The surface this binder covers is a largely hydrophobic patch on an Xcc1710-like domain-containing protein from a Gammaproteobacteria bacterium. Strands run through its middle, with a phenylalanine-rich loop and a helix on one side, and another helix and several charged residues on the other. The 83-residue minibinder lays two helices across it.

Target sequence: MIPRPTRINMKFAEDNLSAENRITRYGSGFIEVGQQRFEHGILVFPDTAVRRWNCASIDQASQENLREIIDYQPELVLIGSGETFGFPDFALQAWLQQRRIGCEVMDSAAACRTFNVLVSEQRNVAAALLLP

Starting binder sequence: NPSADDLFREYLRISSRFLKRLVRIFRDLVRELIEAIRNGESPEEIRRLAEEVAEYAQDIVQQYQQRARVRLEMLRRRRERQQ

In silico complex, binder last:
């Protein structure tokens, strides 16, 4: 008997309603978290409501539009740069590290995959995602 | 007040752990793909696994690119201080 594959390694389906957000689908121009569909940039946390990321491109990522990441105090933020891989200003990465928040930059599809893995491993992770 | 070099070194330390995790996921997916081929699973399942392997390979490449970018910036900043 092949074990039933877990869809993002959640221990029990009933327990995930209030415990963790999961990115359930993503594609060109959208990201779905749980049953909610977003067609704009988002800030995703394991256990609180999804927030809008007021950022249209990776070069506009800033301390101001990432303030809610600081408020959440994750150990790590994944920055999804959109459809293609791109980099924020080094000053932004330094600013996050100075506050003891790790920062990993990747394209948004990679960030979606990685967020789900880290949440399934119960890591204190947040994601700031432009649309793939 | 940590220096920029200290902050970048901390990034590289944390990023090493993150990269090791991506490599572990990649290796496990490659193993699954090889077993699926050996077991004669459907072409659809084999294609799905091959696509996942490719996706994680690209994720790993992106992380090496980011690490290289950070190292180059550290070298640039050190050279500027020594002028």
């Amino acid at each position: 008997m092949i074990p039933r594959p877990t869809r993002i390694n959640m221990k029990f389906a009933e327990d995930n309603l209030s415990a963790e957000n999961r990115i359930t689908r993503y594609g060109s121009g959208f990201i779905e978290v749980g049953q909610q569909r977003f067609e704009h940039g988002i800030l995703v946390f394991p256990d609180t409501a999804v927030r809008r990321w007021n950022c249209a491109s990776i070069d506009q990522a800033s301390q101001e539009n990432l303030r809610e990441i600081i408020d959440y105090q994750p150990e790590l933020v994944l920055i999804g740069s959109g459809e293609t891989f791109g980099f924020p200003d080094f000053a932004l990465q330094a600013w996050l590290q100075q506050r003891r928040i790790g920062c990993e930059v990747m394209d948004s599809a990679a960030a979606c995959r990685t967020f789900n893995v880290l949440v399934s491993e119960q890591r204190n992770v947040a994601a700031a995602l432009l649309l793939p | 007040n940590p220096s920029a070099d200290d902050l970048f070194r901390e990034y590289l330390r944390i990023s090493s752990r993150f990269l090791k995790r991506l490599v572990r996921i990649f290796r496990d997916l490659v193993r699954e793909l090889i077993e699926a081929i050996r077991n004669g699973e459907s072409p659809e399942e084999i294609r799905r696994l091959a696509e996942e392997v490719a996706e994680y390979a690209q994720d790993i490449v992106q992380q090496y690119q980011q690490r290289a970018r950070v190292r180059l910036e550290m070298l640039r900043r050190r050279r500027e201080r020594q002028q």

All structures and outcomes here are computational predictions, not experimental measurements. Each design makes two edits to the running best, initially the starting binder, and is compared with it.

Design 1 combines p.Ser15Thr with p.Arg21Glu and is disfavored by the calculation. In the binder's first helix, Ser15 only grazes target Glu104. Arg21 lies against target Leu118 and forms a salt bridge with Glu121, though it also sits near the like-charged Arg123. Reversing its charge may forfeit that bridge, but the variant has no reliable pose in which to check.

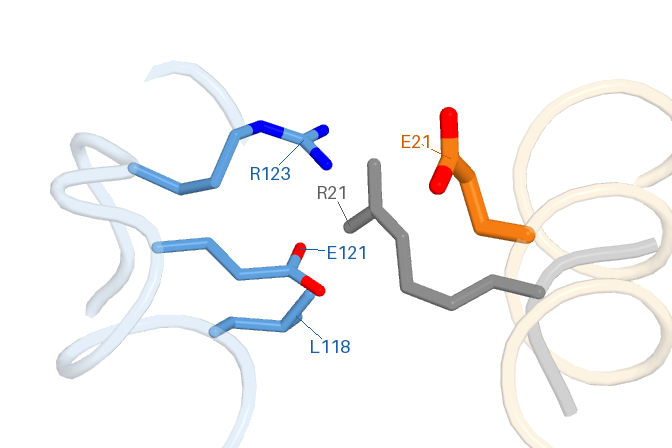
The p.Arg21Glu edit near target Leu118, Glu121 and Arg123, with the old side chain gray, the new one orange and target residues blue, as in all the close-ups. Each close-up shows one of several predicted models, with close polar atoms joined by dashes; the text counts only contacts that most of the models share.

In design 2, p.Leu7Gln and p.Arg27Lys are predicted to be deleterious. Binder Leu7 rests against Ala94, Gln97 and Gln98 on a target helix, whereas binder Arg27 makes no lasting contact. The variant's placement is uncertain, but putting a polar amide in place of leucine seems the likelier cost.

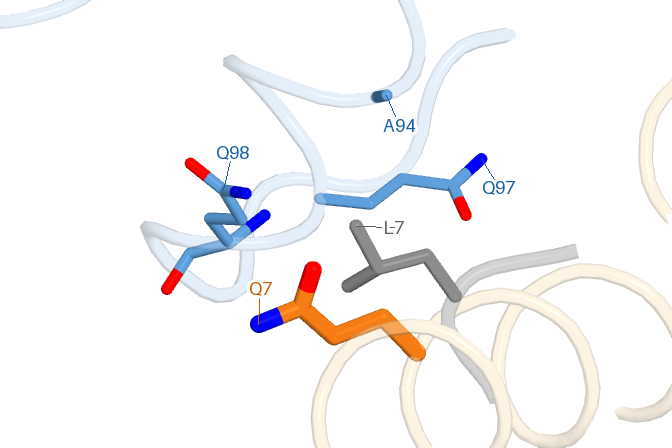
The p.Leu7Gln edit beside target Ala94, Gln97 and Gln98.

Design 3 brings p.Gln62Ala and p.Arg69Ser to the second helix, and the calculation strongly disfavors it. Binder Gln62 leans on target Phe85 and hydrogen-bonds to both the backbone and side chain of Asp107, while binder Arg69 lies along target Phe87 and Phe90. No dependable pose emerges. Alanine cannot make those hydrogen bonds, and serine offers little to cover aromatic rings.

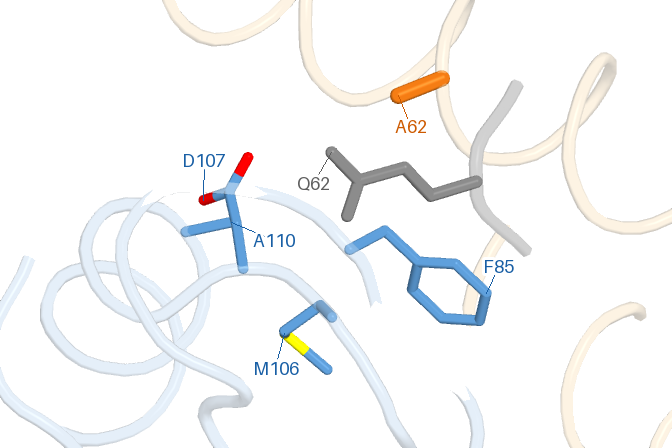
The p.Gln62Ala edit with target Phe85, Met106, Asp107 and Ala110.

The edits of design 4, p.Phe8Trp and p.Arg69Met, are predicted to be neutral, so the running best stays. Binder Trp8 loses the steady contact that Phe8 has with target Phe90, and binder Met69 keeps only target Phe87. New contacts, including binder Val70 with target Phe87 and binder Gln62 with target Met106, may compensate.

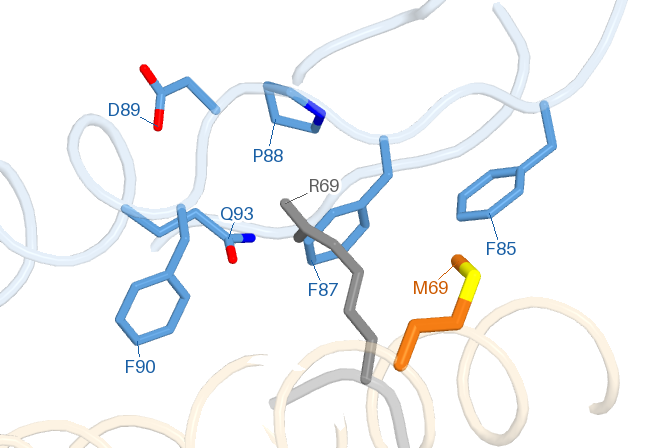
The p.Arg69Met edit beside target residues including Phe87 and Phe90.

With p.Arg21Gln and p.Gln63Glu, design 5 is predicted to be highly deleterious. Glutamine at binder position 21 cannot form the salt bridge to target Glu121. Binder Gln63 hydrogen-bonds to the backbone of target Val105, and if its amide is the donor, glutamate cannot substitute. Both explanations are inferences, since the complex is not modelled reliably.

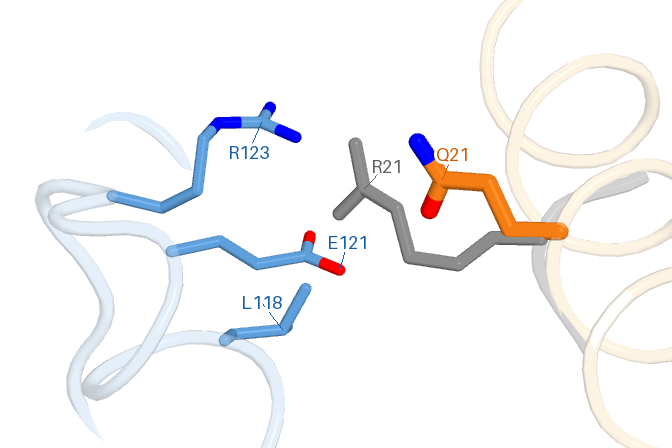
The p.Arg21Gln edit near target Leu118, Glu121 and Arg123, overlaid on the earlier pose.

The calculation disfavors design 6, which carries p.Glu55Asp and p.Arg69Leu. Binder Glu55 forms a salt bridge with target Arg113, and the shorter aspartate may struggle to reach it. Leucine at 69 might fit target Phe87 and Phe90 less well than a long, flexible chain does. Without a trustworthy pose, neither idea can be confirmed.

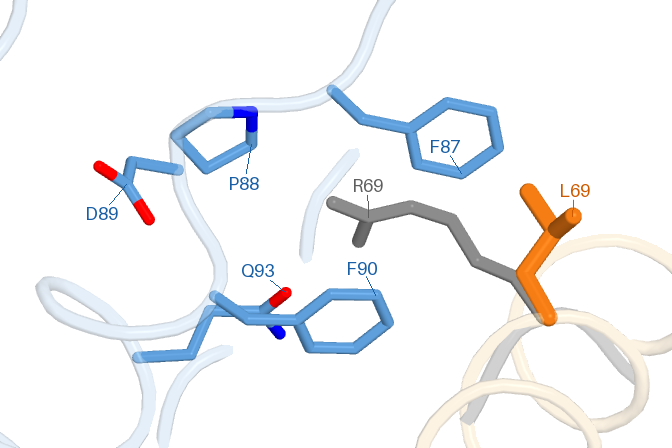
The p.Arg69Leu edit near target Phe87 and Phe90, overlaid on the earlier pose.

Design 7 pairs p.Phe8Met with p.Ile14Gln and is predicted to be deleterious, with no clear binding arrangement. It removes the binder ring that meets target Phe90 and puts a polar group where binder Ile14 brushes target Gln97 and Glu104. Design 4 tolerates losing the Phe8 contact, so that loss may not be the whole explanation.

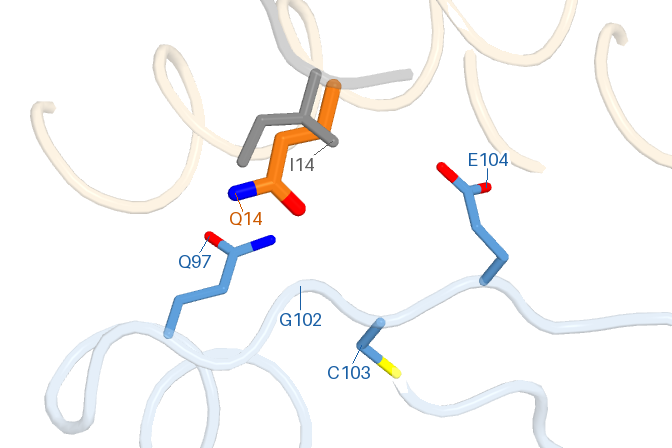
The p.Ile14Gln edit with target Gln97, Gly102, Cys103 and Glu104.

In design 8, p.Phe18Arg and p.Gln62Phe are heavily disfavored by the calculation. Binder Phe18 nestles among target Leu78, Glu104, Met106 and Thr114, where arginine would bring a charge into largely nonpolar surroundings. Phenylalanine at 62 cannot hydrogen-bond to target Asp107. Either change could explain why the model finds no convincing pose.

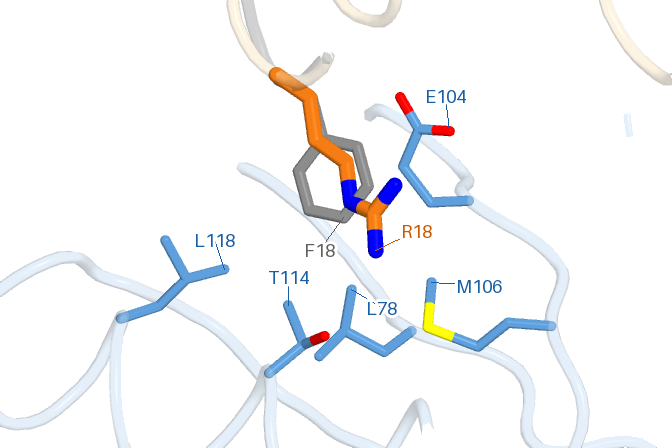
The p.Phe18Arg edit among target Leu78, Glu104, Met106, Thr114 and Leu118, overlaid on the earlier pose.

Design 9, with p.Glu10Leu and p.Gln62Arg, is predicted to be deleterious. Binder Glu10 only skims target Gln97. Arginine at 62 complements the charge of target Asp107, but its side chain is longer than glutamine's and cannot accept a hydrogen bond, so it may miss the original geometry. Its actual placement is unresolved.

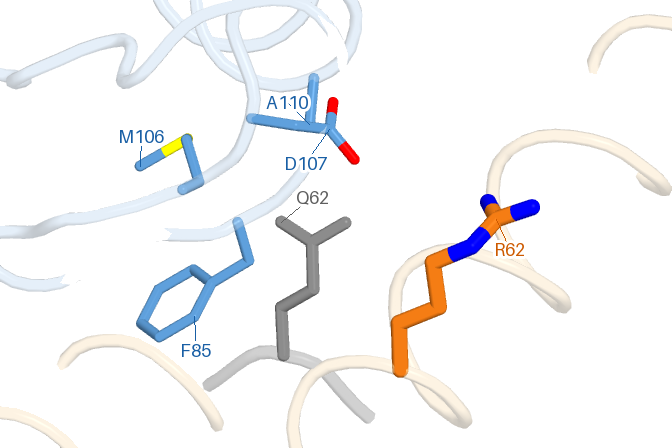
The p.Gln62Arg edit with target Phe85, Met106, Asp107 and Ala110.

The calculation disfavors p.Leu7Ala with p.Phe18Tyr, design 10. Alanine at binder position 7 offers less surface to the target helix around Ala94, and tyrosine at 18 adds a hydroxyl that may lack room or a partner near target Leu78 and Met106. The pose is too uncertain to tell which matters.

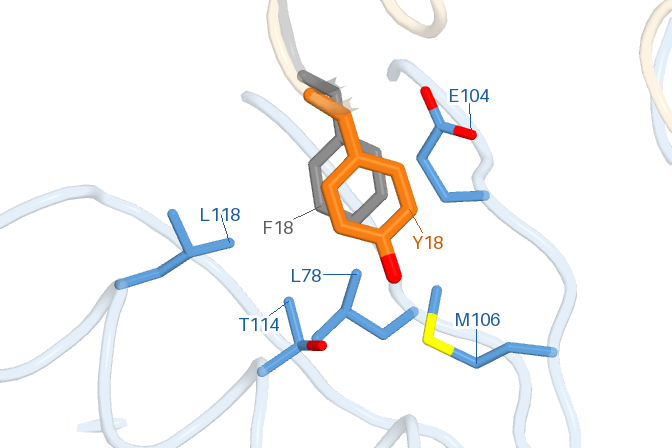
The p.Phe18Tyr edit among target Leu78, Glu104, Met106, Thr114 and Leu118, overlaid on the earlier pose.

Design 11 introduces p.Ser15Leu and p.Gln65Leu, which together are predicted to be deleterious. Both original binder residues make only glancing contact, Ser15 with target Glu104 and Gln65 with target Phe85 and Phe87. The variant cannot be placed reliably, and those light contacts do not explain the result.

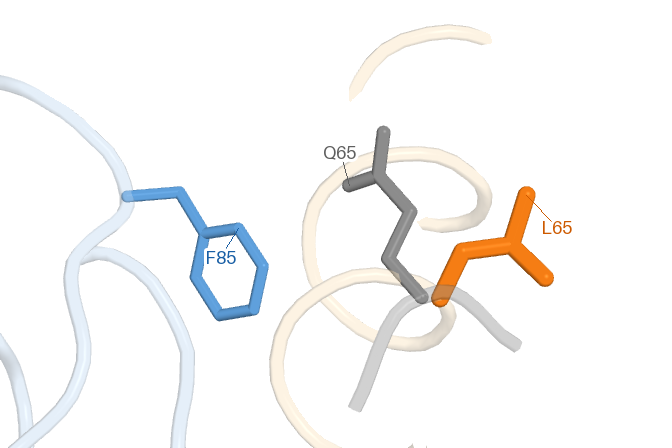
The p.Gln65Leu edit near target Phe85, overlaid on the earlier pose.

For design 12, the edits are p.Gln62Val and p.Gln63Lys, and the pair is disfavored by the calculation. These neighboring binder glutamines hydrogen-bond to target Asp107 and the Val105 backbone, respectively. Valine has no polar group, and lysine changes both reach and charge. The pose is again doubtful, perhaps because those bonds help hold the helix in register.

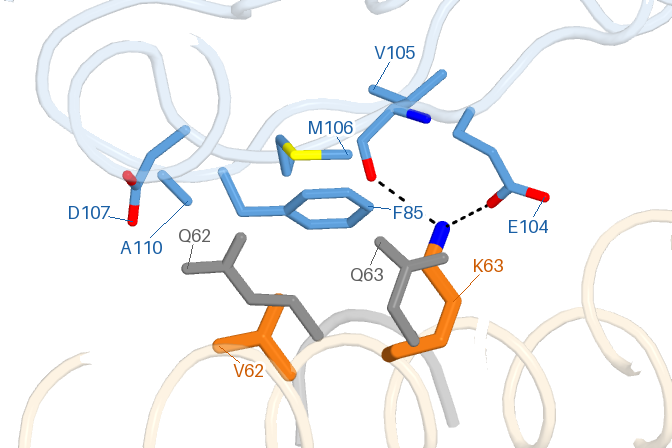
The p.Gln62Val and p.Gln63Lys edits with target residues including Phe85, Val105 and Asp107.

Design 13 makes p.Tyr56Phe and p.Gln66Ala and is predicted to be beneficial. Binder Tyr56 lies against target Arg113, whereas Phe56 just brushes target Thr114. Binder Gln66 contacts target Phe87 and Val105 and hydrogen-bonds to Gln93; Ala66 gives these up and meets target Phe85.

Elsewhere, binder Ile25, Gln63 and Arg69 gain contacts with target Glu121, Met106 and Phe85, respectively. Binder Leu7 leaves target Gln97 and Gln98, and binder Arg21 loses its salt bridge to target Glu121. A smaller residue at 66 may let the helix settle better, though neither edit is tested alone. Both carry forward in the new running best.

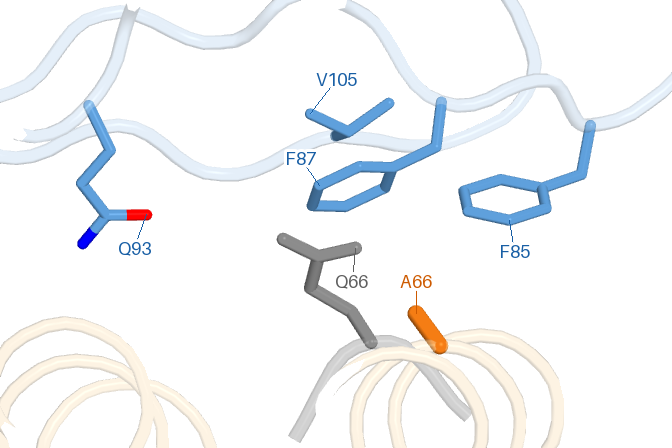
The p.Gln66Ala edit with target Phe85, Phe87, Gln93 and Val105.

In design 14, p.Phe18Tyr and p.Arg24His are predicted to be strongly deleterious, and no credible pose is found. Binder Arg24 has only a slight contact with target Glu121, while binder Phe18 now reaches target Leu76 as well as its earlier partners. Tyrosine at 18 has now appeared in two disfavored pairs, suggesting that this hydrophobic site resists a hydroxyl.

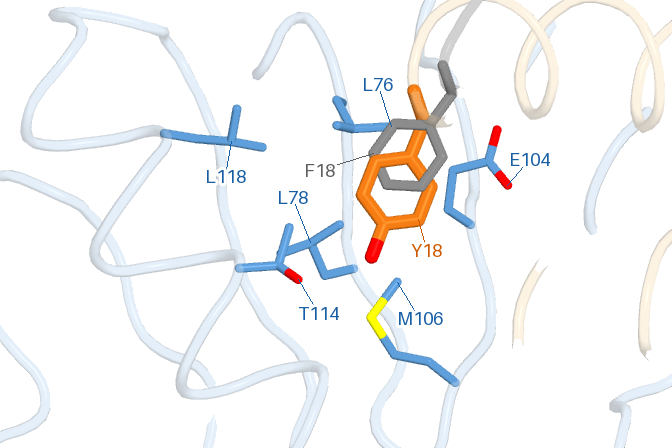
The p.Phe18Tyr edit among target residues including Leu76, Leu78 and Met106, overlaid on the earlier pose.

Design 15, carrying p.Leu29Met and p.Val70Ala, is neither favored nor disfavored by the calculation and is not kept. Binder position 29 makes no steady target contact with either residue. Binder Val70 touches target Phe87 and Phe90, and alanine retains only Phe87, apparently at little cost.

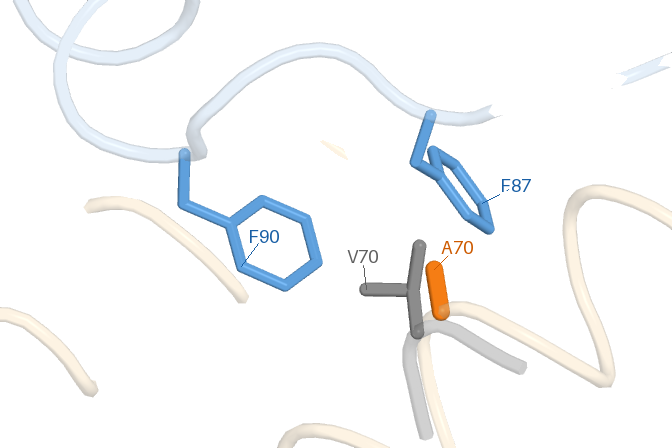
The p.Val70Ala edit beside target Phe87 and Phe90.

Design 16 combines p.Arg21Glu with p.Leu75Glu, and the calculation strongly favors it. In the running best, binder Arg21 has lost its bridge to target Glu121 but still sits near Arg123. Glu21 turns that repulsion into a salt bridge. Binder position 75 has no lasting target contact before or after.

The pose also shifts. Binder Leu7 moves from target Ala94 to Phe90 and Ala91, and binder Tyr11 gains Phe90, while binder Phe18 and Ile25 lose target Leu76 and Glu121, respectively. The charge reversal is a plausible cause, although p.Leu75Glu may contribute indirectly. The contrast with design 1 could reflect the different partner edit, or the fact that Arg21 still has a bridge to lose there. This design becomes the running best.

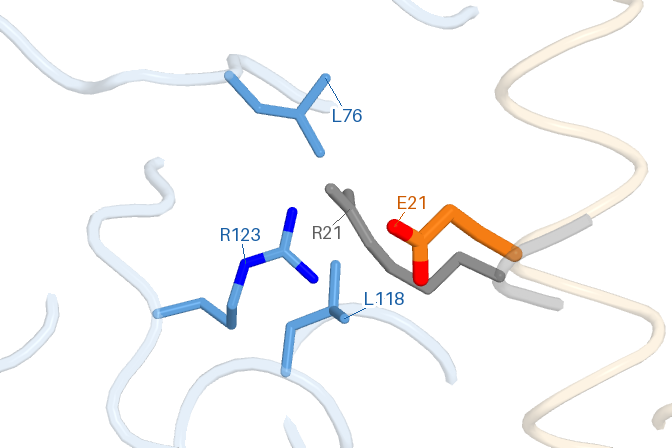
The p.Arg21Glu edit with target Leu76, Leu118 and Arg123.

The edits of design 17, p.Ser15Thr and p.Glu73Met, are predicted to be beneficial. Binder Thr15 keeps serine's light touch on target Glu104 and adds another on Gln93. Binder Glu73, which meets target Phe90 in the starting complex, has no steady contact by now, whereas Met73 lies against target Phe87. A flexible nonpolar chain suits an aromatic ring and may explain the gain, though the edits are not separated. Both join the running best.

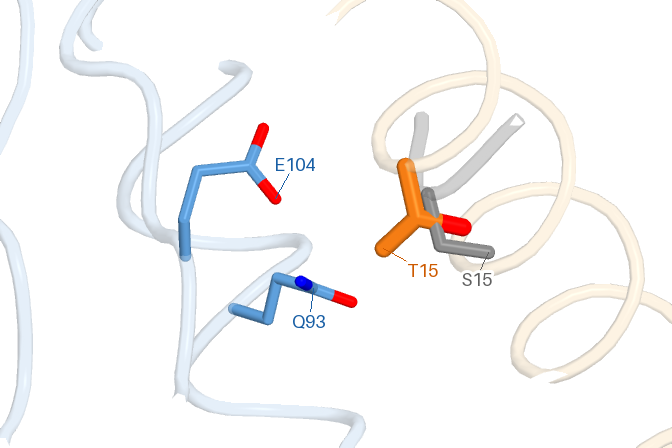
The p.Ser15Thr edit near target Gln93 and Glu104.

Design 18 makes p.Glu10Thr and p.Ala66Ile and is sharply disfavored by the calculation. Binder position 10 trades a faint contact with target Gln97 for one with Gln93. Binder Ile66 touches target Phe85 and Phe87, just as alanine does. Some contacts appear elsewhere, such as binder Phe18 with target Leu76, but binder Tyr11, Leu22 and Gln62 lose target Phe87, Met106 and Phe85, respectively. Extra bulk at 66 may disturb the fit, which would agree with design 13. Both new residues also favor helices less than those they replace.

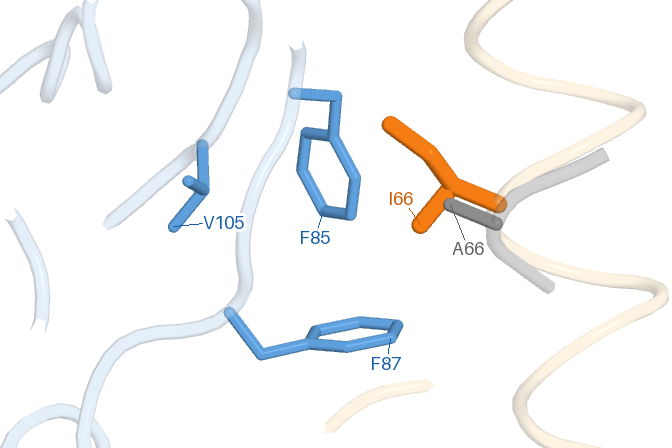
The p.Ala66Ile edit with target Phe85, Phe87 and Val105.

The overall best is design 17, which carries p.Ser15Thr, p.Arg21Glu, p.Tyr56Phe, p.Gln66Ala, p.Glu73Met and p.Leu75Glu. The calculation favors it over the starting binder by a wide margin and models its interface with confidence.

Final binder sequence: NPSADDLFREYLRITSRFLKELVRIFRDLVRELIEAIRNGESPEEIRRLAEEVAEFAQDIVQQYQARARVRLMMERRRRERQQ

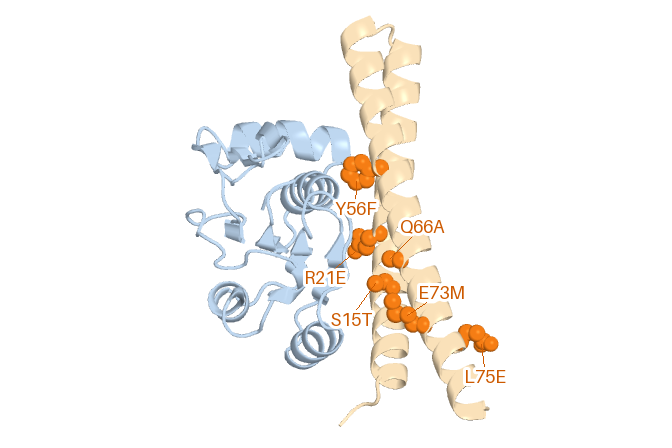
The whole final complex, with the target pale blue, the binder pale orange and side chains that differ from the start as orange spheres.

Against this target, the predictions favor a hydrophobic center held by well-placed polar groups. Binder position 18 suits a plain phenylalanine among target Leu78, Met106 and Thr114, with binder Leu22, Ile25 and Phe56 extending the nonpolar cover toward target Val117. Target Phe85, Phe87 and Phe90 are best met by nonpolar or aromatic surfaces, supplied by binder Leu7, Phe8, Tyr11, Val70 and Met73, with a small residue at 66 and a long, flexible one at 69.

The favored polar contacts are binder Gln62 to target Asp107, binder Gln63 to the target Val105 backbone, and the acidic binder pair Glu55 and Asp59 at target Arg113. In the final pose, binder Glu21 pairs with target Arg123 and binder Arg24 with target Glu121, though the benefit of an acid at 21 appears to depend on context.

Since every edit comes in a pair, the warnings are inferences. The predictions argue against a charge or hydroxyl at binder position 18, a small or polar residue at 7, a bulky one at 66, and replacing either glutamine at 62 or 63.